Q: The target is 4a-hydroxytetrahydrobiopterin dehydratase from Brevundimonas: MVQPIPPSDIADAVAALEHWRYDPERRAIHRSLVFPGFVQALAAMVEIGFAAERANHHPEWFNVYDRLDIWLTTHDADGLSEKDLDLARSVDRLVAGRLATA

The starting nanobody, numbered sequentially along its chain, is: QVQLVESGGGLVQAGGSLRLSCAASGSISSFFLMGWYRQAPGKQRELVAVIYSDGVTFYADSVEGRSTISSDNAKNTVYLQLSSLKPEDTAVYYCNARRNVNADGVGTENYWGQGTQVTVSS

Modelled complex:
């Protein structure tokens, strides 16, 4: 059973994540990623997918060409849990150095 | 070393408004987050509002709808507008700025101001 992060603690938990932002409508944290091209986005999705499977915690995501939007939430918790924060950190490690430069 | 100096606190009647300012001695563009925390006597410091370098804001539930955080990068200043103040908003308000020292997010520099007192009387 996954414990939700209490609403009063959400701001602090998200503030610790440089690249993720809270989405109140989805009760999720969100990151938008832009890769050099489609192949790099697809490769990253595969690597993130394996990490998600090992964690038994899976993202909601949307890809168009070189862009990947990822939302992390815990449906059983009706909001955020530590699994969301852990997977967010894994995503950040996996994509470090692989994104298009602004 | 960046220094943060808060101003704008004071005594105000319930229902009133205050604008808090946090002036940084250097560029605020290097921080991924600037924000405001508060600590009432005998309580733990709690987040009030933050603004990220991309302009996204986030508010604690206790002040949502009654506060606005904004930044002025040209002046290296972050503002917190508080309205409809209540006695429970009485606290010392601290400015906070955060910067990562490593690309993987390990090692965060936290800078804090000395605080400004807000006292709300009934």
């Amino acid at each position: 059973m996954v414990q939700p992060i209490p609403p009063s603690d959400i701001a602090d938990a998200v503030a610790a994540l440089e690249h993720w932002r809270y989405d109140p409508e989805r009760r999720a944290i969100h990151r938008s990623l832009v890769f050099p091209g489609f192949v790099q986005a697809l490769a990253a999705m595969v690597e993130i997918g394996f990490a998600a499977e090992r964690a038994n915690h899976h993202p909601e995501w949307f890809n168009v060409y070189d862009r990947l939007d990822i939302w992390l939430t815990t449906h059983d918790a009706d909001g955020l849990s530590e699994k969301d924060l852990d997977l967010a950190r894994s995503v950040d490690r996996l994509v470090a150095g692989r994104l298009a430069t602004a | 070393q960046v220094q943060l100096v808060e101003s704008g606190g004071g005594l105000v009647q319930a229902g009133g408004s205050l604008r808090l300012s946090c002036a940084a001695s250097g560029s605020i563009s290097s921080f991924f987050l600037m924000g405001w925390y508060r600590q009432a006597p005998g309580k733990q410091r709690e987040l009030v509002a933050v603004i990220y370098s991309d302009g996204v804001t986030f508010y604690a539930d206790s002040v949502e709808g009654r506060s606005t955080i904004s930044s002025d990068n040209a002046k290296n200043t972050v503002y917190l507008q508080l309205s409809s103040l209540k006695p429970e908003d009485t606290a010392v308000y601290y400015c906070n700025a955060r910067r990562n020292v490593n690309a993987d997010g390990v090692g965060t520099e936290n800078y804090w101001g000395q605080g400004t007192q807000v006292t709300v009387s009934s």

All structures and binding outcomes here come from computation, not measurement.

The first round swaps F32K + Y52D + V56Q into the nanobody. What happens?

A: The variant scores far below the start, and the model cannot place it reliably. F32 in CDR1 had rested against the target's E18, and Y52 and V56 in CDR2 against its R21. Charged or polar replacements may forfeit that packing, though no single swap can be blamed.

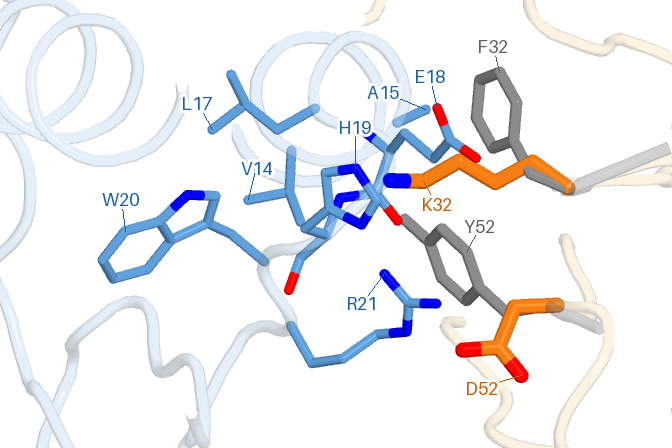
F32K and Y52D overlaid on the earlier pose near target E18 and R21, with old side chains gray, new ones orange and target residues blue. These views use one predicted model apiece and draw its polar contacts as dashes; only those that persist from model to model count as bonds in the text.

Q: What about N100S, in CDR3?

A: The calculation is essentially indifferent. Serine hydrogen-bonds to the target's E18 just as asparagine does, so either small polar side chain seems to serve. N100 stays.

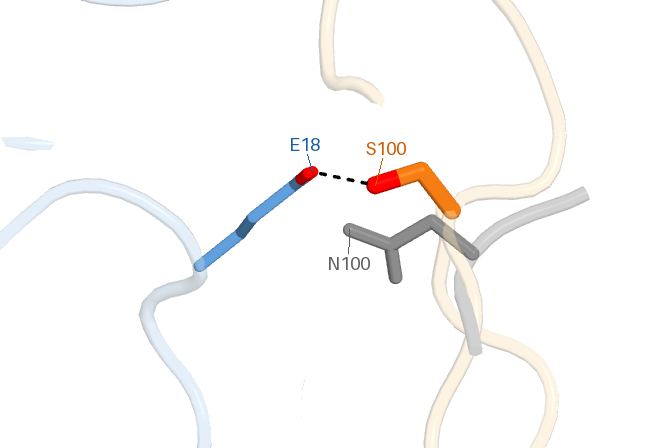
N100S beside target E18.

Q: And Y52W?

A: This is a better predicted binder and becomes the working design. Tyrosine packed only against the target's R21. Tryptophan keeps that contact, reaches V14 and A15 on the neighboring helix, and hydrogen-bonds to the backbone of L17. Its larger ring system and NH donor probably suit this partly nonpolar patch.

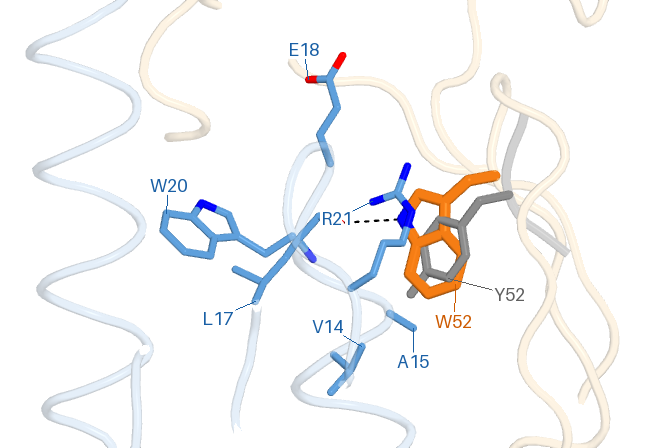
Y52W among target V14, A15, L17 and R21.

Q: How does F32Y + W52Y + F58W fare?

A: It is strongly disfavored by the calculation, with no dependable pose. It gives up the tryptophan at 52, alters the ring lying against the target's A16 and E18, and adds bulk where F58 in CDR2 met the target's A11 and Y22. This round cannot separate those effects.

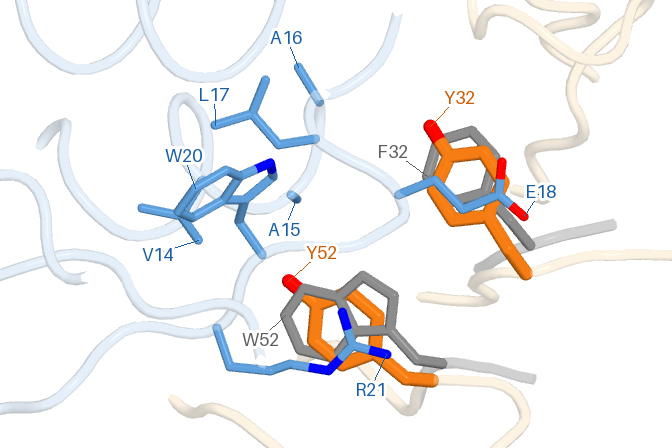
W52Y and F32Y near target A15, A16, E18 and R21.

Q: The next round is F32Y + N102T + V106R. Where does it land?

A: Above the working design, so all three swaps are carried forward. Y32 still leans on the target's E18, and now hydrogen-bonds to the backbone of A15 and A16. In CDR3, V106 had no lasting contact, whereas R106 forms a salt bridge with the target's D86 and packs against R89, despite nearby positive charge from R89 and R93. The backbones of binder D104 and G105 also gain hydrogen bonds to R89. Position 102 makes no consistent contact before or after. Y32 and R106 look like the contributors, but neither is isolated.

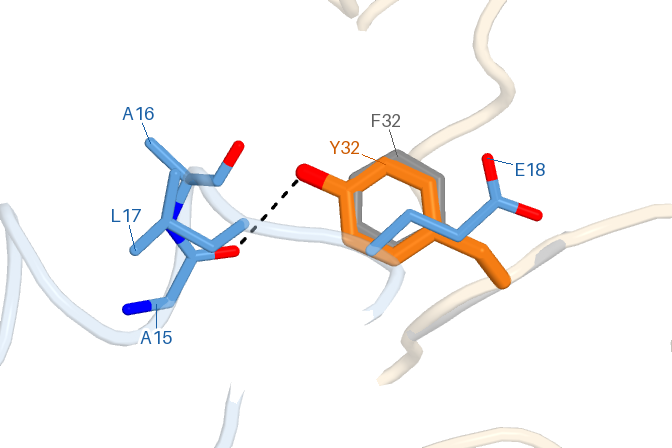
F32Y beside target A15, A16 and E18.

Q: What comes of Y32Q + D54N + A103P?

A: A much poorer predicted binder, whose placement is uncertain. Glutamine removes the ring at 32, and asparagine removes the charge that paired D54 in CDR2 with the target's R21. A103 only grazed the target's D92, R93 and A96, but proline could restrict CDR3. Any of these might be responsible.

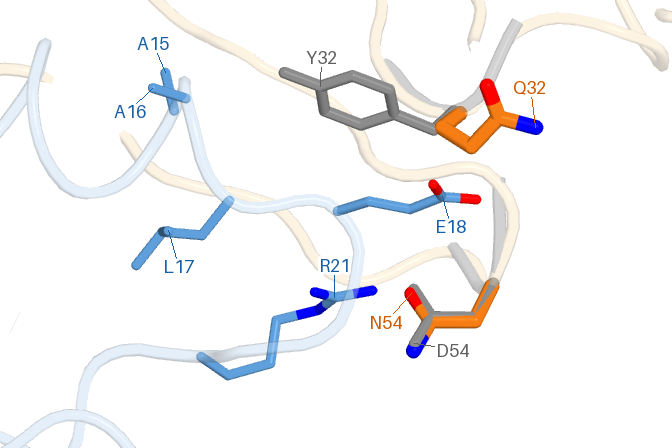
Y32Q and D54N overlaid on the earlier pose near target A15, E18 and R21.

Q: And L33I + G105D + R106Q?

A: That scores below the working design. In CDR1, isoleucine touches the target's A15 as leucine did. D105 trades glycine's backbone hydrogen bond for a salt bridge with the target's R89, while Q106 loses the D86 pairing and only brushes R89. Binder Y32 also loses its hydrogen bond to A15. The new charge pair apparently cannot offset the combined losses.

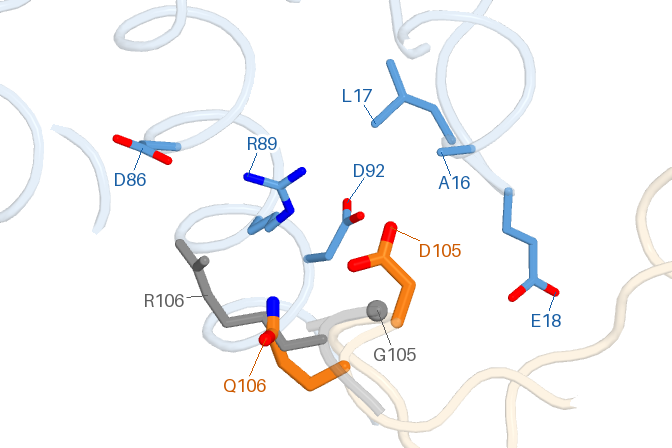
G105D and R106Q near target D86, R89 and D92.

Q: What does W52Y do by itself?

A: The calculation disfavors it. Tyrosine retains the target's R21 but loses V14, A15, E18 and the hydrogen bond to L17. Farther away, binder D104 and G105 lose their backbone bonds to R89, although binder R98 gains a salt bridge with D12. The smaller ring appears to cover too little, and W52 stays.

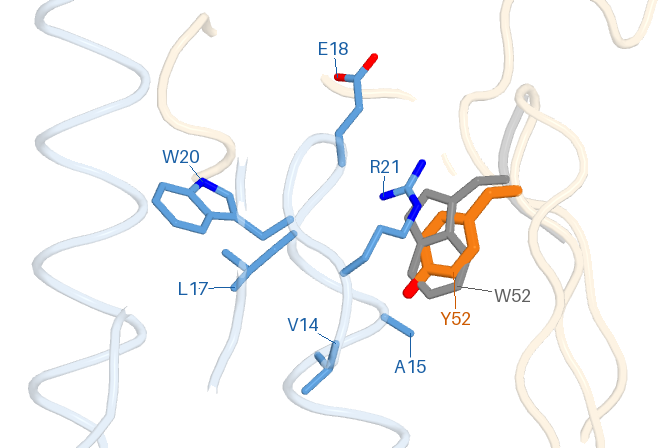
W52Y among target V14, A15, L17 and R21.

Q: How about A103F + G105V + R106F?

A: This variant falls far below the working design and has no trustworthy pose. These nonpolar CDR3 side chains would face a highly charged target helix carrying D86, R89, D92 and R93. Phenylalanine cannot replace the salt bridge from R106, and valine may forbid a backbone shape that glycine allows.

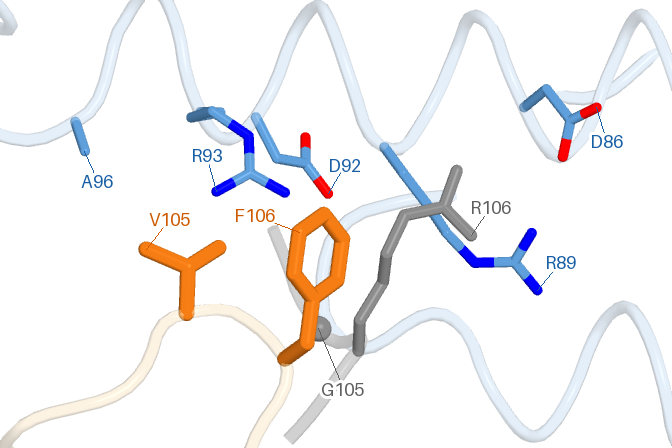
R106F and G105V near target D86, R89 and R93.

Q: What happens with F58L?

A: It is favored by the calculation and joins the working design. Leucine keeps the target's A11 and exchanges Y22 for V14. Elsewhere, binder L47 in the framework now meets the target's D12, V50 meets A15, and R98 forms a salt bridge with D12. The smaller aliphatic side chain may let this face settle more snugly on the helix.

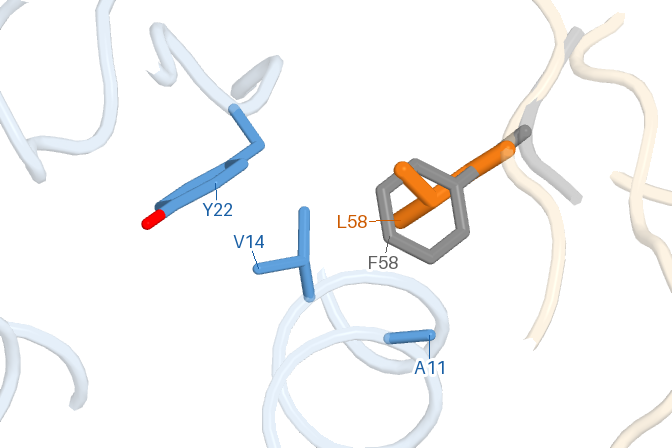
F58L near target A11, V14 and Y22.

Q: And a round with Y32K alone?

A: The result is a far poorer predicted binder that the model cannot position with confidence. Tyrosine packed against the target's E18 and bonded to the backbone of A15 and A16. Lysine could in principle pair with E18, but the ring's shape seems to matter more than complementary charge.

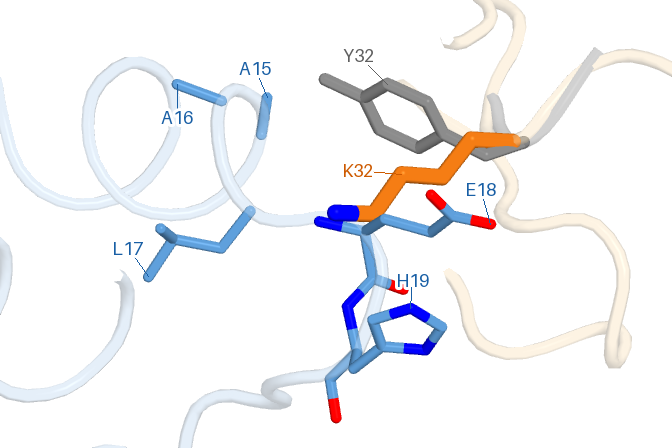
Y32K overlaid on the earlier pose near target A15, A16 and E18.

Q: How does L33Q compare?

A: It scores far below the working design. Glutamine replaces leucine's packing on the target's A15 with a hydrogen bond to that residue's backbone. Meanwhile, binder Y32 loses its bond to A15, and both framework Y37 and R98 lose their polar links to the target's D12. A nonpolar side chain here probably helps seat those neighbors.

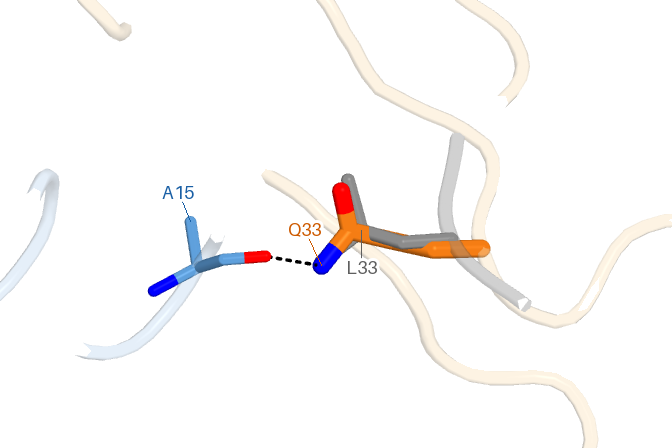
L33Q beside target A15.

Q: What about Y32D + D54S + R106K?

A: The calculation strongly disfavors it and yields no reliable pose. Aspartate replaces the ring with a negative charge near the target's E18, and serine gives up the salt bridge to R21. Lysine preserves the charge that paired with the target's D86, though with less reach. Their separate costs are unknown.

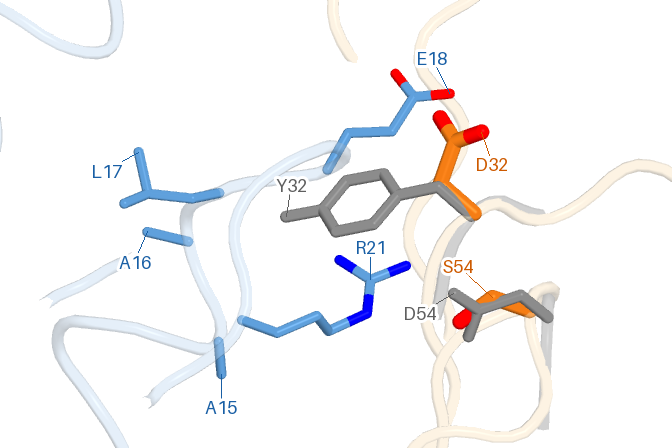
Y32D and D54S overlaid on the earlier pose near target A15, E18 and R21.

Q: And V56P?

A: It is a poorer predicted binder. Proline lies against the target's R21 as valine did, while binder V50 loses touch with A15. The contacts explain little here, though proline may distort CDR2.

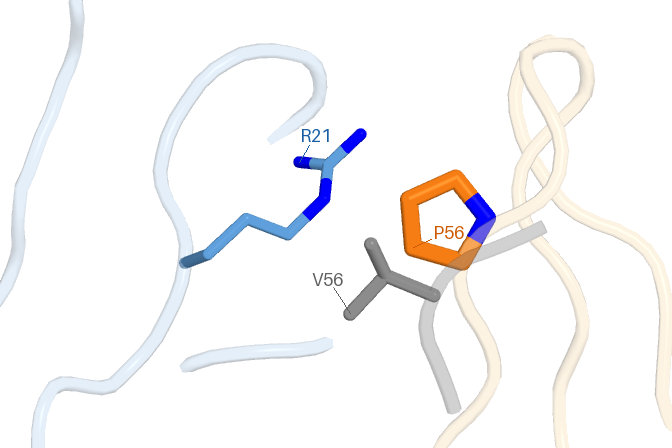
V56P beside target R21.

Q: What does R98N do, in CDR3?

A: It drops far below the working design, leaving the pose unresolved. Arginine formed a salt bridge with the target's D12 and packed against A15. Asparagine is neutral and much shorter, so it likely manages neither.

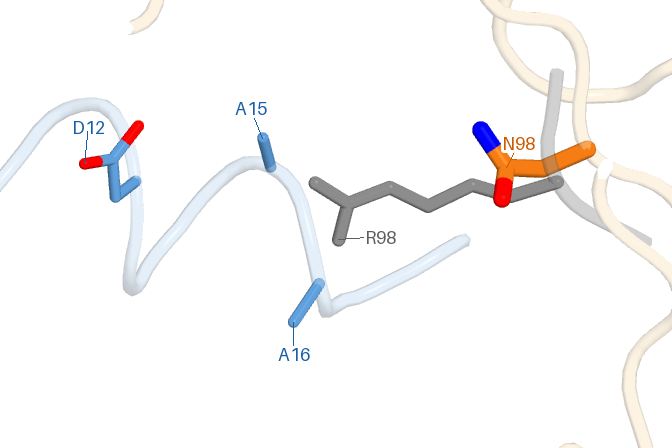
R98N near target D12, A15 and A16.

Q: How does the round with Y32F + D104K + G105Q turn out?

A: It is heavily disfavored by the calculation, and the binder shifts on the target. F32 keeps the target's E18 but has no hydroxyl to bond with the backbone of A15 and A16. D104 had contacted the target's R89 and formed a salt bridge with R93, but neither K104 nor Q105 holds a lasting contact. Binder R106 also loses D86. Lysine facing two arginines is a plausible cause, though it is not isolated.

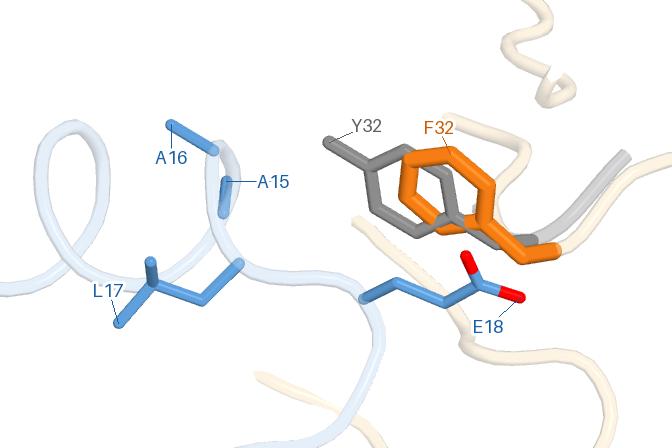
Y32F beside target A15, A16 and E18.

Q: What if W52Y is made with L58 now in place?

A: It again scores below the working design. Tyrosine packs against the target's R21 and hydrogen-bonds to the backbone of V14, but loses tryptophan's wider packing and its bond to L17. Binder V50 also loses A15. A substitute hydrogen bond seems insufficient without the larger ring.

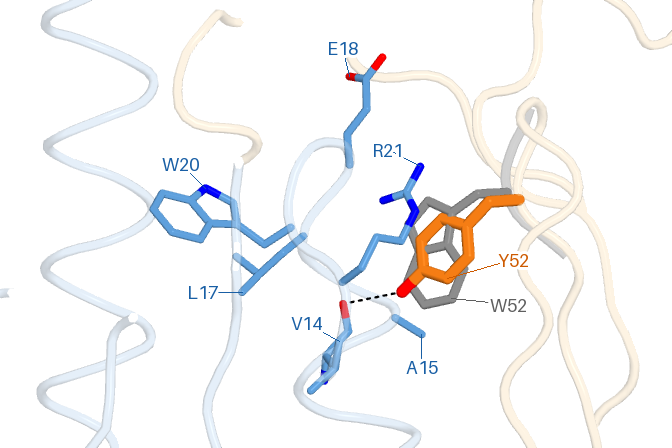
W52Y near target V14, A15, L17 and R21.

Q: And R106P?

A: That gives a much poorer predicted binder. Proline loses the salt bridge with the target's D86 and the packing against R89, and binder D104 and G105 lose their backbone bonds to R89 too. Both the missing arginine and a stiffer loop could contribute.

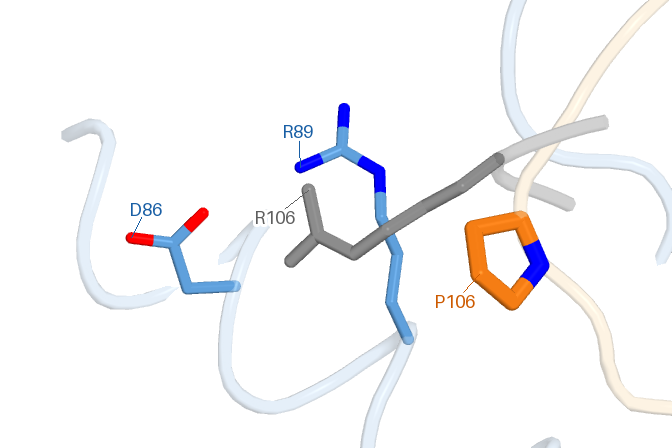
R106P near target D86 and R89.

Q: Which design is best overall?

A: The one carrying F32Y + Y52W + F58L + N102T + V106R. It scores far above the start, and its interface is predicted with confidence.

Its sequence is: QVQLVESGGGLVQAGGSLRLSCAASGSISSFYLMGWYRQAPGKQRELVAVIWSDGVTLYADSVEGRSTISSDNAKNTVYLQLSSLKPEDTAVYYCNARRNVTADGRGTENYWGQGTQVTVSS

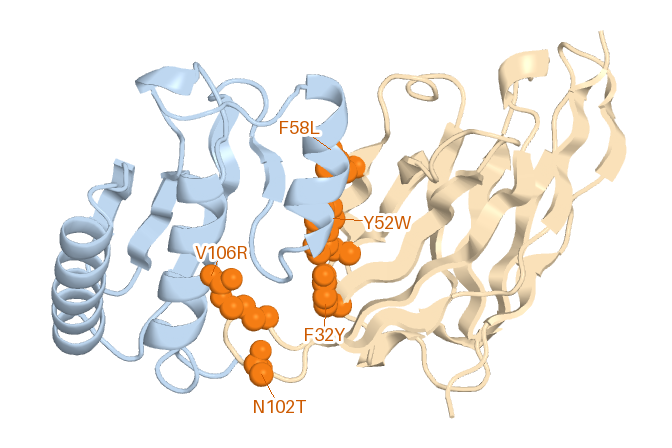
The final complex, with the target pale blue, the binder pale orange and side chains that differ from the start as orange spheres.

Q: What does this target want from a binder?

A: The predictions favor close packing along the target's A11 to R21 stretch, with bonds to its exposed backbone. On the binder, that means tryptophan at 52, tyrosine at 32, a nonpolar residue such as leucine at 33, and leucine rather than phenylalanine at 58. Position 100 accepts asparagine or serine.

Around that patch, the favored design pairs charges: binder R98 with target D12, D54 with R21, D104 with R93, and R106 with D86. Binder D104 and G105 also hold the target's R89 through their backbones. Support is most direct for R98 and R106, since 54, 104 and 105 change only alongside other swaps.

The predictions argue against lysine at 32, glutamine at 33, tyrosine at 52, asparagine at 98, and proline at 56 or 106. Less certainly, they discourage bulky nonpolar residues across 103 to 106 and a positive charge at 104.